# Nanobody design against a Yersinia TonB family protein

The target is a TonB family protein from Yersinia, possibly a single domain: MIQYQVANFPQLIERNIEIFPSCAWAHDKEGYVMIAYDINVAGRVENAKIVEVEPKNLFEKSALDSIYKWKYEPNKPTSGMGVTINYKRPK

The starting nanobody, numbered sequentially along its chain: QVQLVESGGALVQPGGSLRLSCAASGFTSRIAYARWYRQAPGKEREWVAGMIIRDGDTSYEDSVKGRFTISRDDARNTVYLQMNSLKPEDTAVYYCNVLGREEYWGQGTQVTVSS

Predicted complex (target, then binder):
């Protein structure tokens, strides 16, 4: 679950759902990817950088592929955004 | 329990300097991504500066670049914002923010720049 705790930032209009990597699924892996990014004037993610990840070399591509497809409201370019994308298996 | 406590806010003349501190307690791991925000009366909260702790990468909002510096003291688990050449438009409540597994906010410290 992603939590957006900063009031008055541009509204997330369309969240692309990350794809749980098949290798991770097959080995019962869970984890998270923490990403710092900017939002440009078109409402798209730019300059995404992985701040922290657990475990390494498993979820990064899935998280980055997803976040670059997210769409925010346009005309509110913003720096210093951050999110933690969690990869949890259903109970 | 995790807490962020800001301090250092004050009334200062234009052109003056202040250093804000954000003391983190209750964390079991290192702070990963630290940020400063500010909110002036009647305005939206806006990002000011950020630091990715593991590699020291810093970033700044354009209007403060060259005047403000974010830094850290890992031994004290504290993040700082050095503010130089302060202007009346820097007047705001300044908030510390840490992103880890969860996101944490401090309660804020008031900075007022006035003649």
């Amino acid at each position: 679950m992603i939590q957006y705790q900063v009031a008055n930032f541009p509204q997330l209009i369309e969240r692309n759902i990350e794809i749980f990597p098949s290798c991770a699924w097959a080995h019962d892996k869970e984890g998270y990817v923490m990403i710092a990014y900017d939002i440009n004037v078109a409402g798209r993610v730019e300059n995404a950088k992985i701040v922290e990840v657990e475990p390494k070399n498993l979820f990064e591509k899935s998280a980055l592929d997803s976040i670059y497809k997210w769409k925010y409201e346009p005309n509110k370019p913003t720096s210093g955004m951050g999110v933690t994308i969690n990869y949890k298996r259903p109970k | 329990q995790v807490q962020l406590v800001e301090s250092g806010g004050a009334l200062v003349q234009p052109g003056g300097s202040l250093r804000l501190s954000c003391a983190a307690s209750g964390f079991t791991s290192r702070i990963a991504y630290a940020r400063w925000y500010r909110q002036a009366p009647g305005k939206e909260r806006e990002w000011v500066a950020g630091m990715i702790i593991r590699d020291g990468d810093t970033s700044y909002e354009d209007s403060v670049k060259g005047r403000f510096t974010i830094s850290r003291d890992d031994a004290r688990n504290t993040v700082y914002l050095q503010m130089n050449s302060l202007k009346p438009e820097d007047t705001a409540v300044y908030y510390c923010n840490v992103l880890g597994r969860e996101e944490y906010w401090g309660q804020g410290t008031q900075v007022t720049v006035s003649s």

All structures and binding effects here are computational predictions, not experimental measurements.

## 1. I52M/G100S/E103Q

This variant is predicted to diminish binding. In the starting nanobody, CDR2 Ile52 rests against target Lys49 and Val51, the CDR3 Gly100 backbone hydrogen-bonds to target Thr84, and Glu103 has no stable partner. The variant cannot be placed reliably, though flexible methionine may fit less snugly than branched isoleucine.

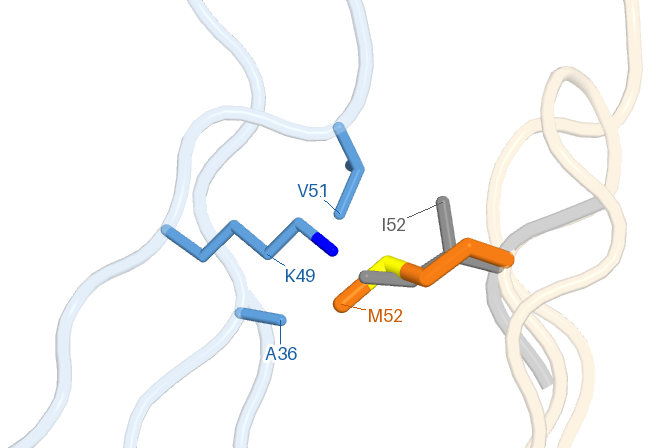
I52M near target Ala36, Lys49 and Val51, with the old side chain gray, the new one orange and target residues blue. Here and below, any dashes link polar atoms that lie close in one sampled model; the text follows the consensus of the predictions, so the two can differ.

## 2. Y33L/L99I

Predicted binding diminishes sharply. The binder's Tyr33 in CDR1 normally covers target Ala36 and Val51, while Leu99 in CDR3 meets target Met34, Gly82 and Val83. Both replacements are hydrophobic, yet no dependable pose emerges, suggesting that shape matters at one or both sites.

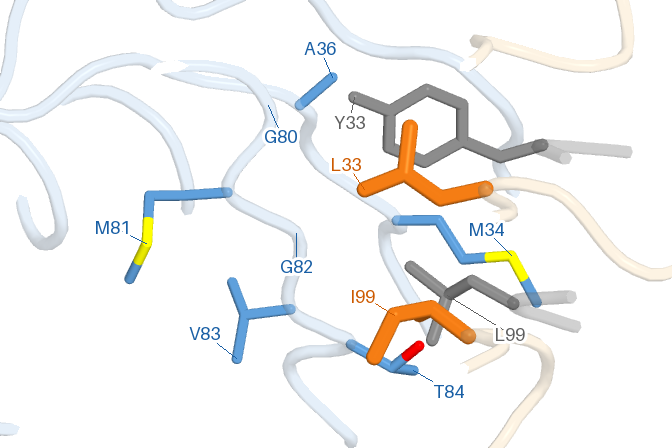
Y33L and L99I near target Met34, Ala36, Gly82 and Val83.

## 3. Y33H/D57Y

The pair is predicted to diminish binding greatly. Histidine offers target Ala36 and Val51 a smaller, more polar ring, and tyrosine removes the charge with which CDR2 Asp57 pairs with target Lys49. Either could explain why the variant finds no clear placement.

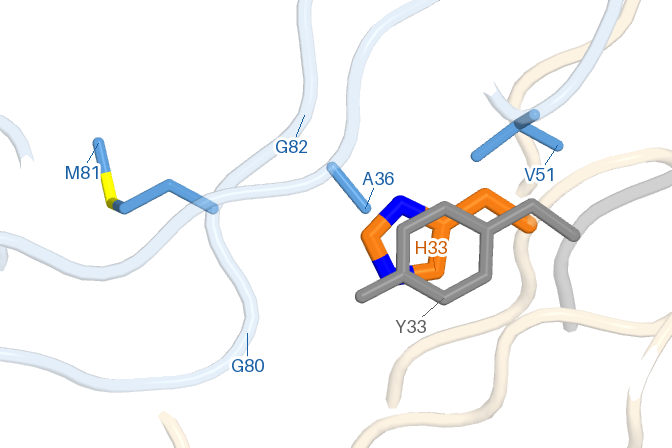
Y33H near target Ala36, Val51 and Gly80.

## 4. R35G/I52Y

These mutations are predicted to diminish binding severely, and the pose is uncertain. Glycine lacks the side chain that lets CDR1 Arg35 hydrogen-bond to the backbone of target Gly80. Tyrosine may also be too bulky for Ile52's place beside target Lys49 and Val51.

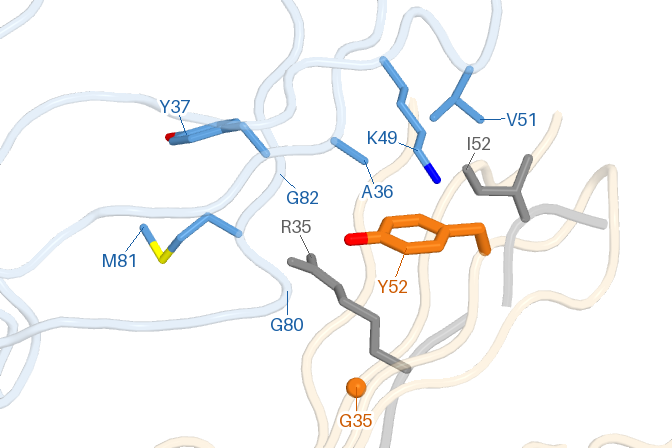
I52Y and R35G near target Lys49, Val51 and Gly80.

## 5. Y33F/I52Y/R54F

Together these are predicted to diminish binding. Phenylalanine keeps the ring at binder position 33, but cannot reproduce the hydrogen bond from CDR2 Arg54 to the target Val51 backbone. Position 52 again grows larger. With no trustworthy pose, the individual effects remain unclear.

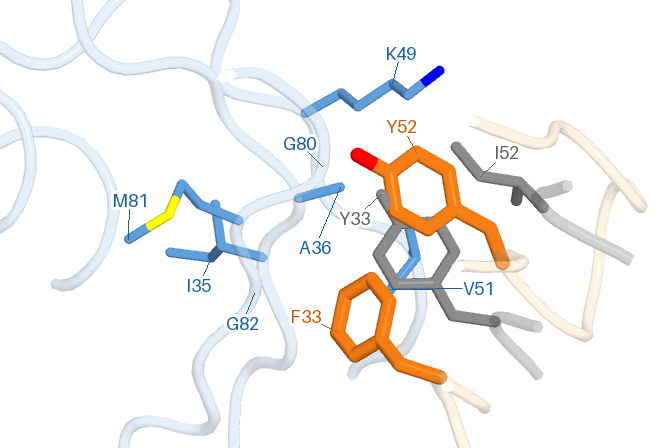
Y33F and I52Y near target Ala36, Lys49 and Val51.

## 6. R54S/D55F/G100E

Binding is predicted to diminish here too. Serine probably cannot reach the target Val51 backbone as Arg54 does, and phenylalanine gives up the salt bridge from CDR2 Asp55 to target Lys49. Glutamate adds bulk and charge beside target Thr84. The resulting arrangement is unresolved.

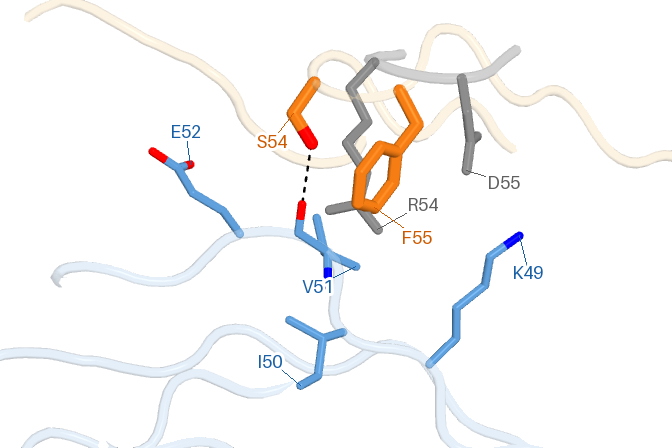
R54S and D55F near target Lys49, Ile50, Val51 and Glu52.

## 7. D55Y/L99R

This combination is predicted to diminish binding substantially, with no credible pose. The binder loses Asp55's charge pairing with target Lys49. Replacing Leu99 also brings a charge to the nonpolar patch of target Met34, Gly82 and Val83, where burying it would probably be costly.

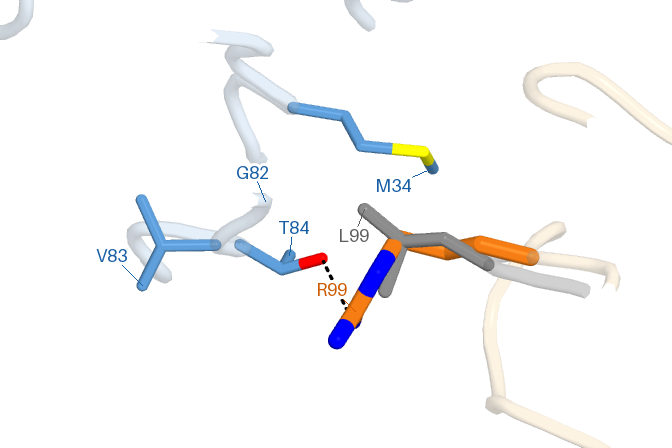
L99R near target Met34, Gly82, Val83 and Thr84.

## 8. G100T/E103S

Predicted binding is essentially unchanged. Binder Thr100 only grazes target Met34 and Thr84, without the former backbone hydrogen bond, while Ser103 forms one to the target Gly80 backbone. The nanobody shifts: its Tyr33 reaches target Lys49, and its framework loses contacts around target Asn8 and Phe9. Gains and losses may cancel, and the starting design is kept.

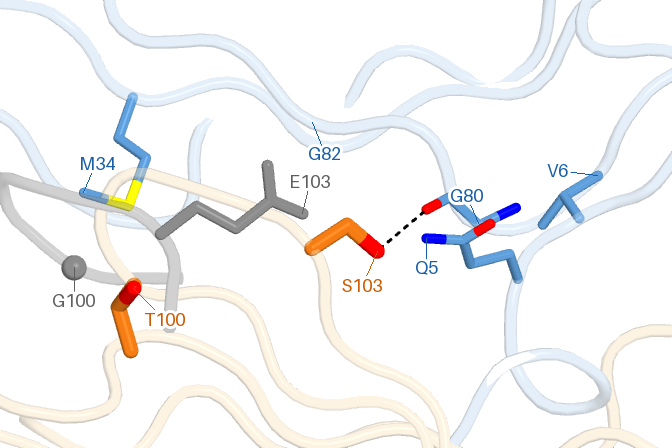
G100T and E103S near target Gln5, Val6, Met34 and Gly80.

## 9. A34V/E103D

This variant is predicted to boost binding and becomes the best design so far. Neither binder position holds a steady target contact before or after, and binder Ala32 actually loses its contact with target Met34, so the contacts do not explain the gain. An indirect effect on CDR1 or CDR3 shape is possible. Both mutations carry forward.

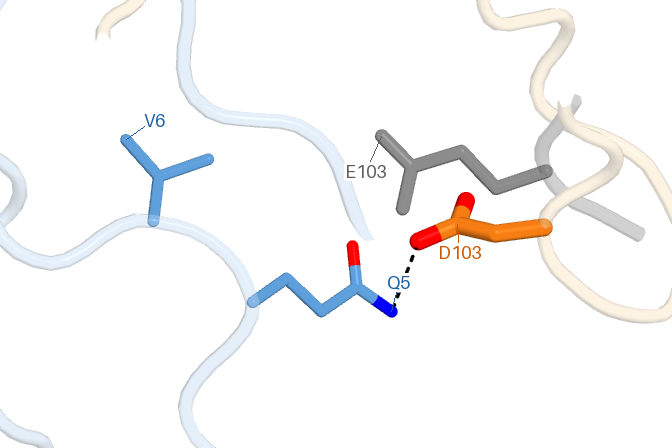
E103D near target Gln5 and Val6.

## 10. A32V/D55E

Against the new best design so far, these mutations are predicted to diminish binding. Binder Ala32 touches target Glu52, and the larger valine also reaches target Met34. Glu55 keeps its negative charge but loses the salt bridge to target Lys49. That loss is the likelier cause, hinting that side-chain length matters as well as charge.

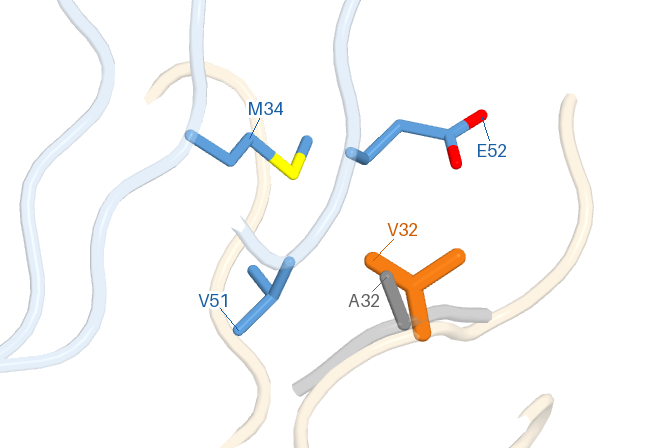
A32V near target Met34, Val51 and Glu52.

## 11. A32P/Y33R

The change is predicted to diminish binding drastically. In the best design so far, Tyr33 both covers target Ala36 and Val51 and hydrogen-bonds to the target Met81 backbone. Arginine replaces that ring with a flexible, charged chain, while proline constrains the binder next to target Glu52. No convincing pose results.

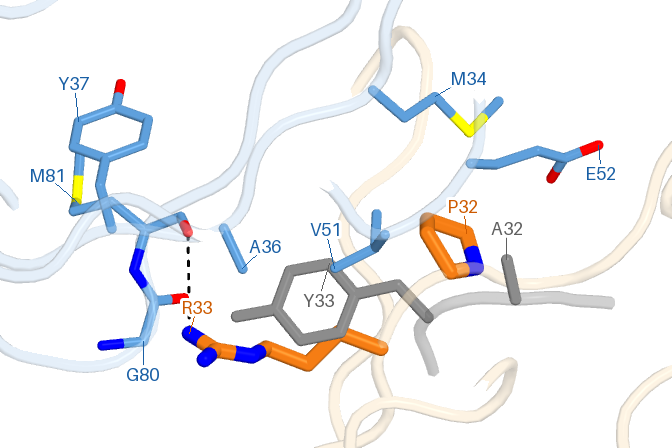
Y33R and A32P near target Ala36, Val51, Glu52 and Met81.

## 12. Y33S/G100P

Binding is predicted to diminish steeply, and the placement is unreliable. Serine retains a hydroxyl but is probably too short for either of Tyr33's roles. Proline restricts the binder backbone and removes its amide hydrogen just where Gly100 bonds to target Thr84.

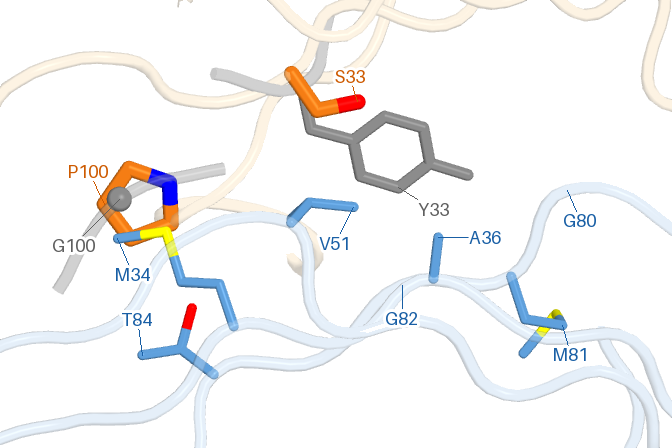
Y33S and G100P near target Ala36, Val51, Met81 and Thr84.

## 13. A32Y/Y33Q/D103L

This variant is predicted to diminish binding heavily. It puts a large ring where binder Ala32 meets target Glu52, removes the ring covering target Ala36 and Val51, and makes the noncontacting Asp103 hydrophobic. Without a reliable pose, nothing indicates that the new tyrosine can stand in for the old.

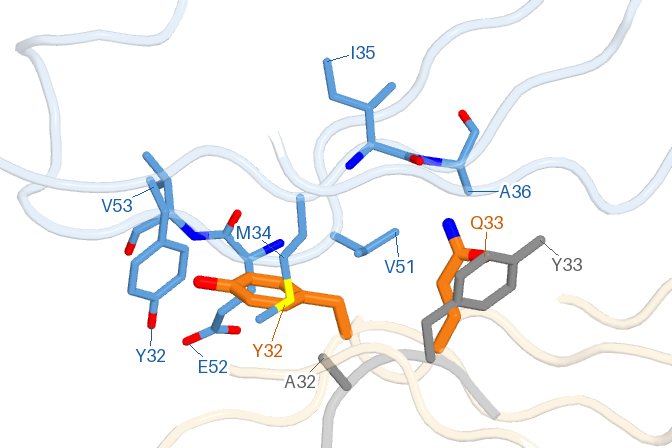
Y33Q and A32Y near target Met34, Ala36, Val51 and Glu52, with the variant laid onto the earlier design's pose.

## 14. Y33F/I52F

The two phenylalanines are predicted to diminish binding greatly. One lacks the hydroxyl that Tyr33 presumably offers the target Met81 backbone. The other may crowd target Lys49 and Val51, where Ile52 fits. The model settles on no clear pose, and either mutation could be responsible.

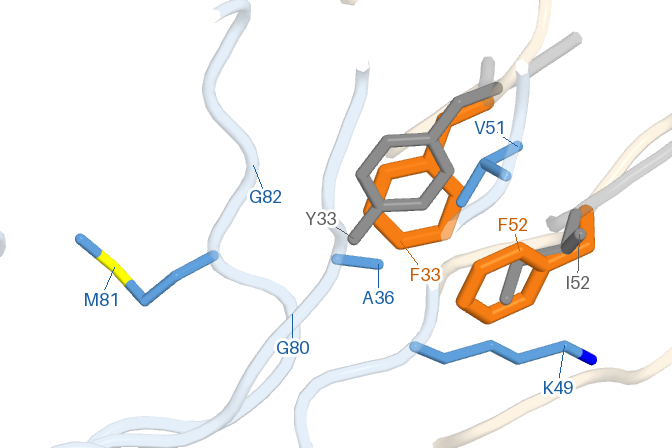
Y33F and I52F near target Ala36, Lys49, Val51 and Met81.

## 15. A32V/V34P/E102P

These mutations are predicted to boost binding, and all carry forward into the best design so far. Binder Val32 keeps alanine's contact with target Glu52, while positions 34 and 102 remain without steady partners. Neighboring CDR3 Arg101, however, gains contacts with target Met34 and Thr84. The prolines may hold the loops in a favorable shape, although no mutation is tested alone.

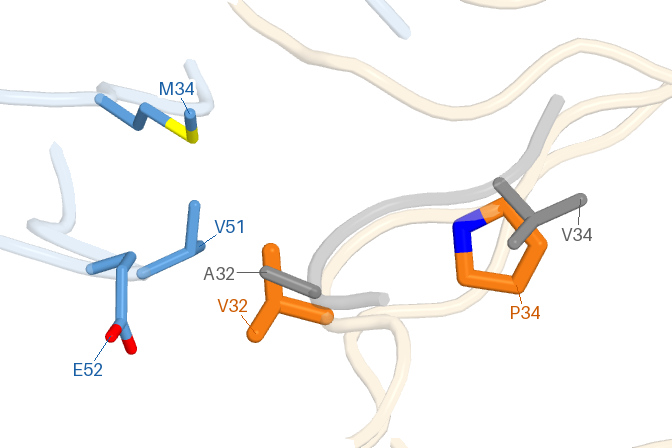
A32V and V34P near target Met34, Val51 and Glu52.

## 16. Y33K/L99V/D103S

Compared with that design, predicted binding diminishes sharply. Binder Tyr33 now hydrogen-bonds to the backbones of target Gly80 and Met81 while covering Ala36 and Val51, a combination lysine is unlikely to match. Valine shortens Leu99's reach toward target Met34, Gly82 and Val83, and Asp103 has no stable contact to lose. The variant's position is uncertain.

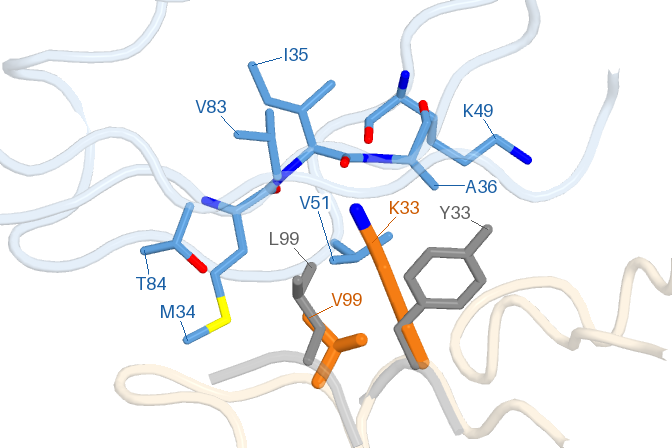
L99V and Y33K near target Met34, Ala36, Val51 and Val83, with the variant laid onto the earlier design's pose.

## 17. R35Y/R54I/D103L

This set is predicted to diminish binding severely. It replaces two binder arginines that hydrogen-bond to the target backbone, Arg35 at Gly80 and Arg54 now at Ile50, along with the noncontacting Asp103. Tyrosine has a different geometry and isoleucine has no side-chain donor, which may explain the lack of a dependable pose.

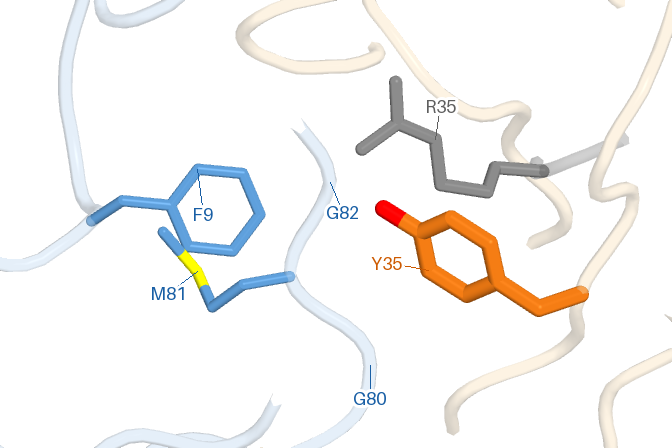
R35Y near target Phe9, Gly80, Met81 and Gly82.

## 18. R35L/L99A/P102S

Again, binding is predicted to diminish substantially, with the pose unresolved. Leucine cannot supply Arg35's hydrogen bond to target Gly80, and alanine probably leaves a gap where Leu99 meets target Met34, Gly82 and Val83. Serine may also loosen CDR3, though Pro102 makes no steady contact itself.

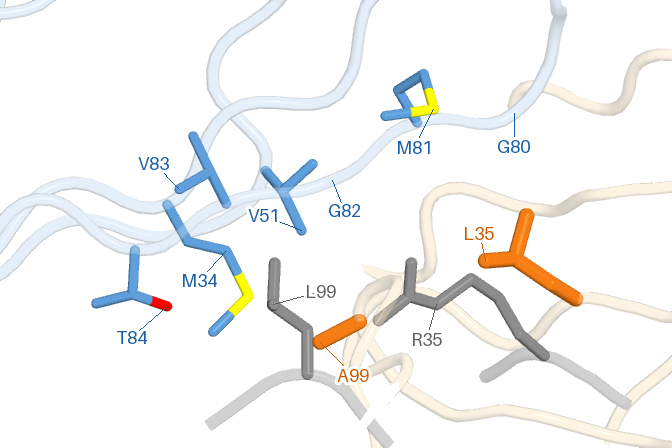
L99A and R35L near target Met34, Gly80, Gly82 and Val83.

## 19. R54G/P102G

The two glycines are predicted to diminish binding greatly. Arg54's hydrogen bond to the target Ile50 backbone disappears, and position 102 still has no partner. As the nanobody shifts, its Ile52 leaves target Ala36 and its Arg101 leaves target Met34 and Thr84. New contacts from binder Tyr33 to target Gly82, and from binder Tyr37 to target Phe9 and Gly80, apparently fail to compensate. Added loop flexibility may contribute.

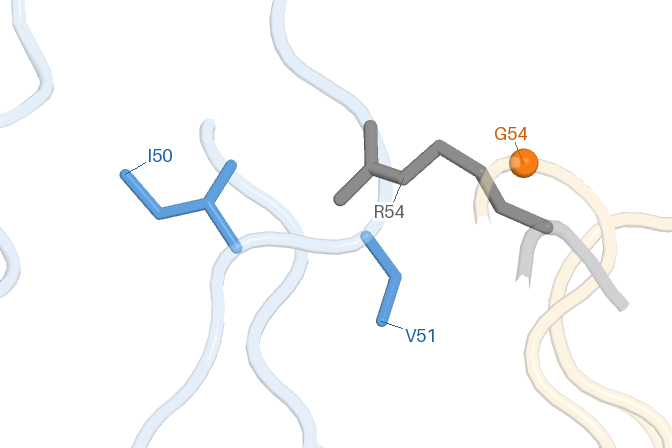
R54G near target Ile50 and Val51.

## Final design and what the target favors

The best design overall is variant 15, which differs from the start by A32V/A34P/E102P/E103D: QVQLVESGGALVQPGGSLRLSCAASGFTSRIVYPRWYRQAPGKEREWVAGMIIRDGDTSYEDSVKGRFTISRDDARNTVYLQMNSLKPEDTAVYYCNVLGRPDYWGQGTQVTVSS

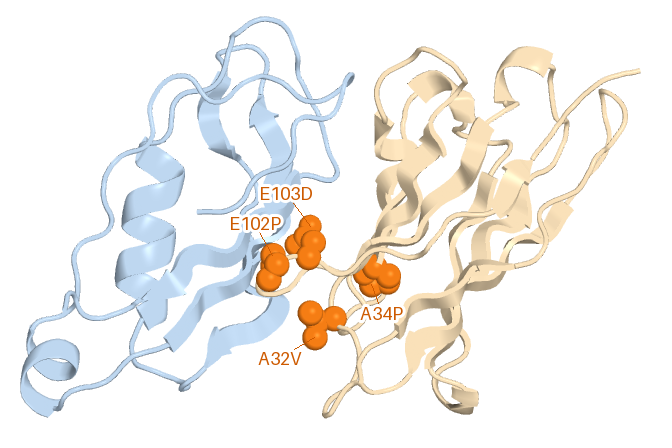
The final complex, with the target pale blue, the binder pale orange and side chains that differ from the start as orange spheres.

This design is predicted to boost binding greatly over the start, with moderate confidence in its interface. Because mutations always come in groups, preferences at single positions are inferences.

The predictions favor closely fitted nonpolar side chains on the target's strands: binder Tyr33 and Ile52 over target Ala36 and Val51, and binder Leu99 against target Met34, Gly82 and Val83. Around these, they favor hydrogen bonds to the target backbone from Tyr33, Arg35 and Arg54, and short acidic side chains, Asp55 and Asp57, beside target Lys49.

In CDR3, Gly100 bonds to target Thr84 through its backbone. Arg101 lies against target Tyr32, Met34 and Thr84 and hydrogen-bonds to Asn86, despite the like charge of nearby Lys88. Framework Tyr37, Arg45, Trp47 and Trp105 extend the interface along the target's N-terminal stretch, but are untested.

The predictions argue against replacing Tyr33 or Leu99 even conservatively, enlarging Ile52, or removing the arginines and aspartates that anchor CDR1 and CDR2. They favor keeping those contacts and adjusting their neighbors, with valine at binder position 32, prolines at 34 and 102, and aspartate at 103.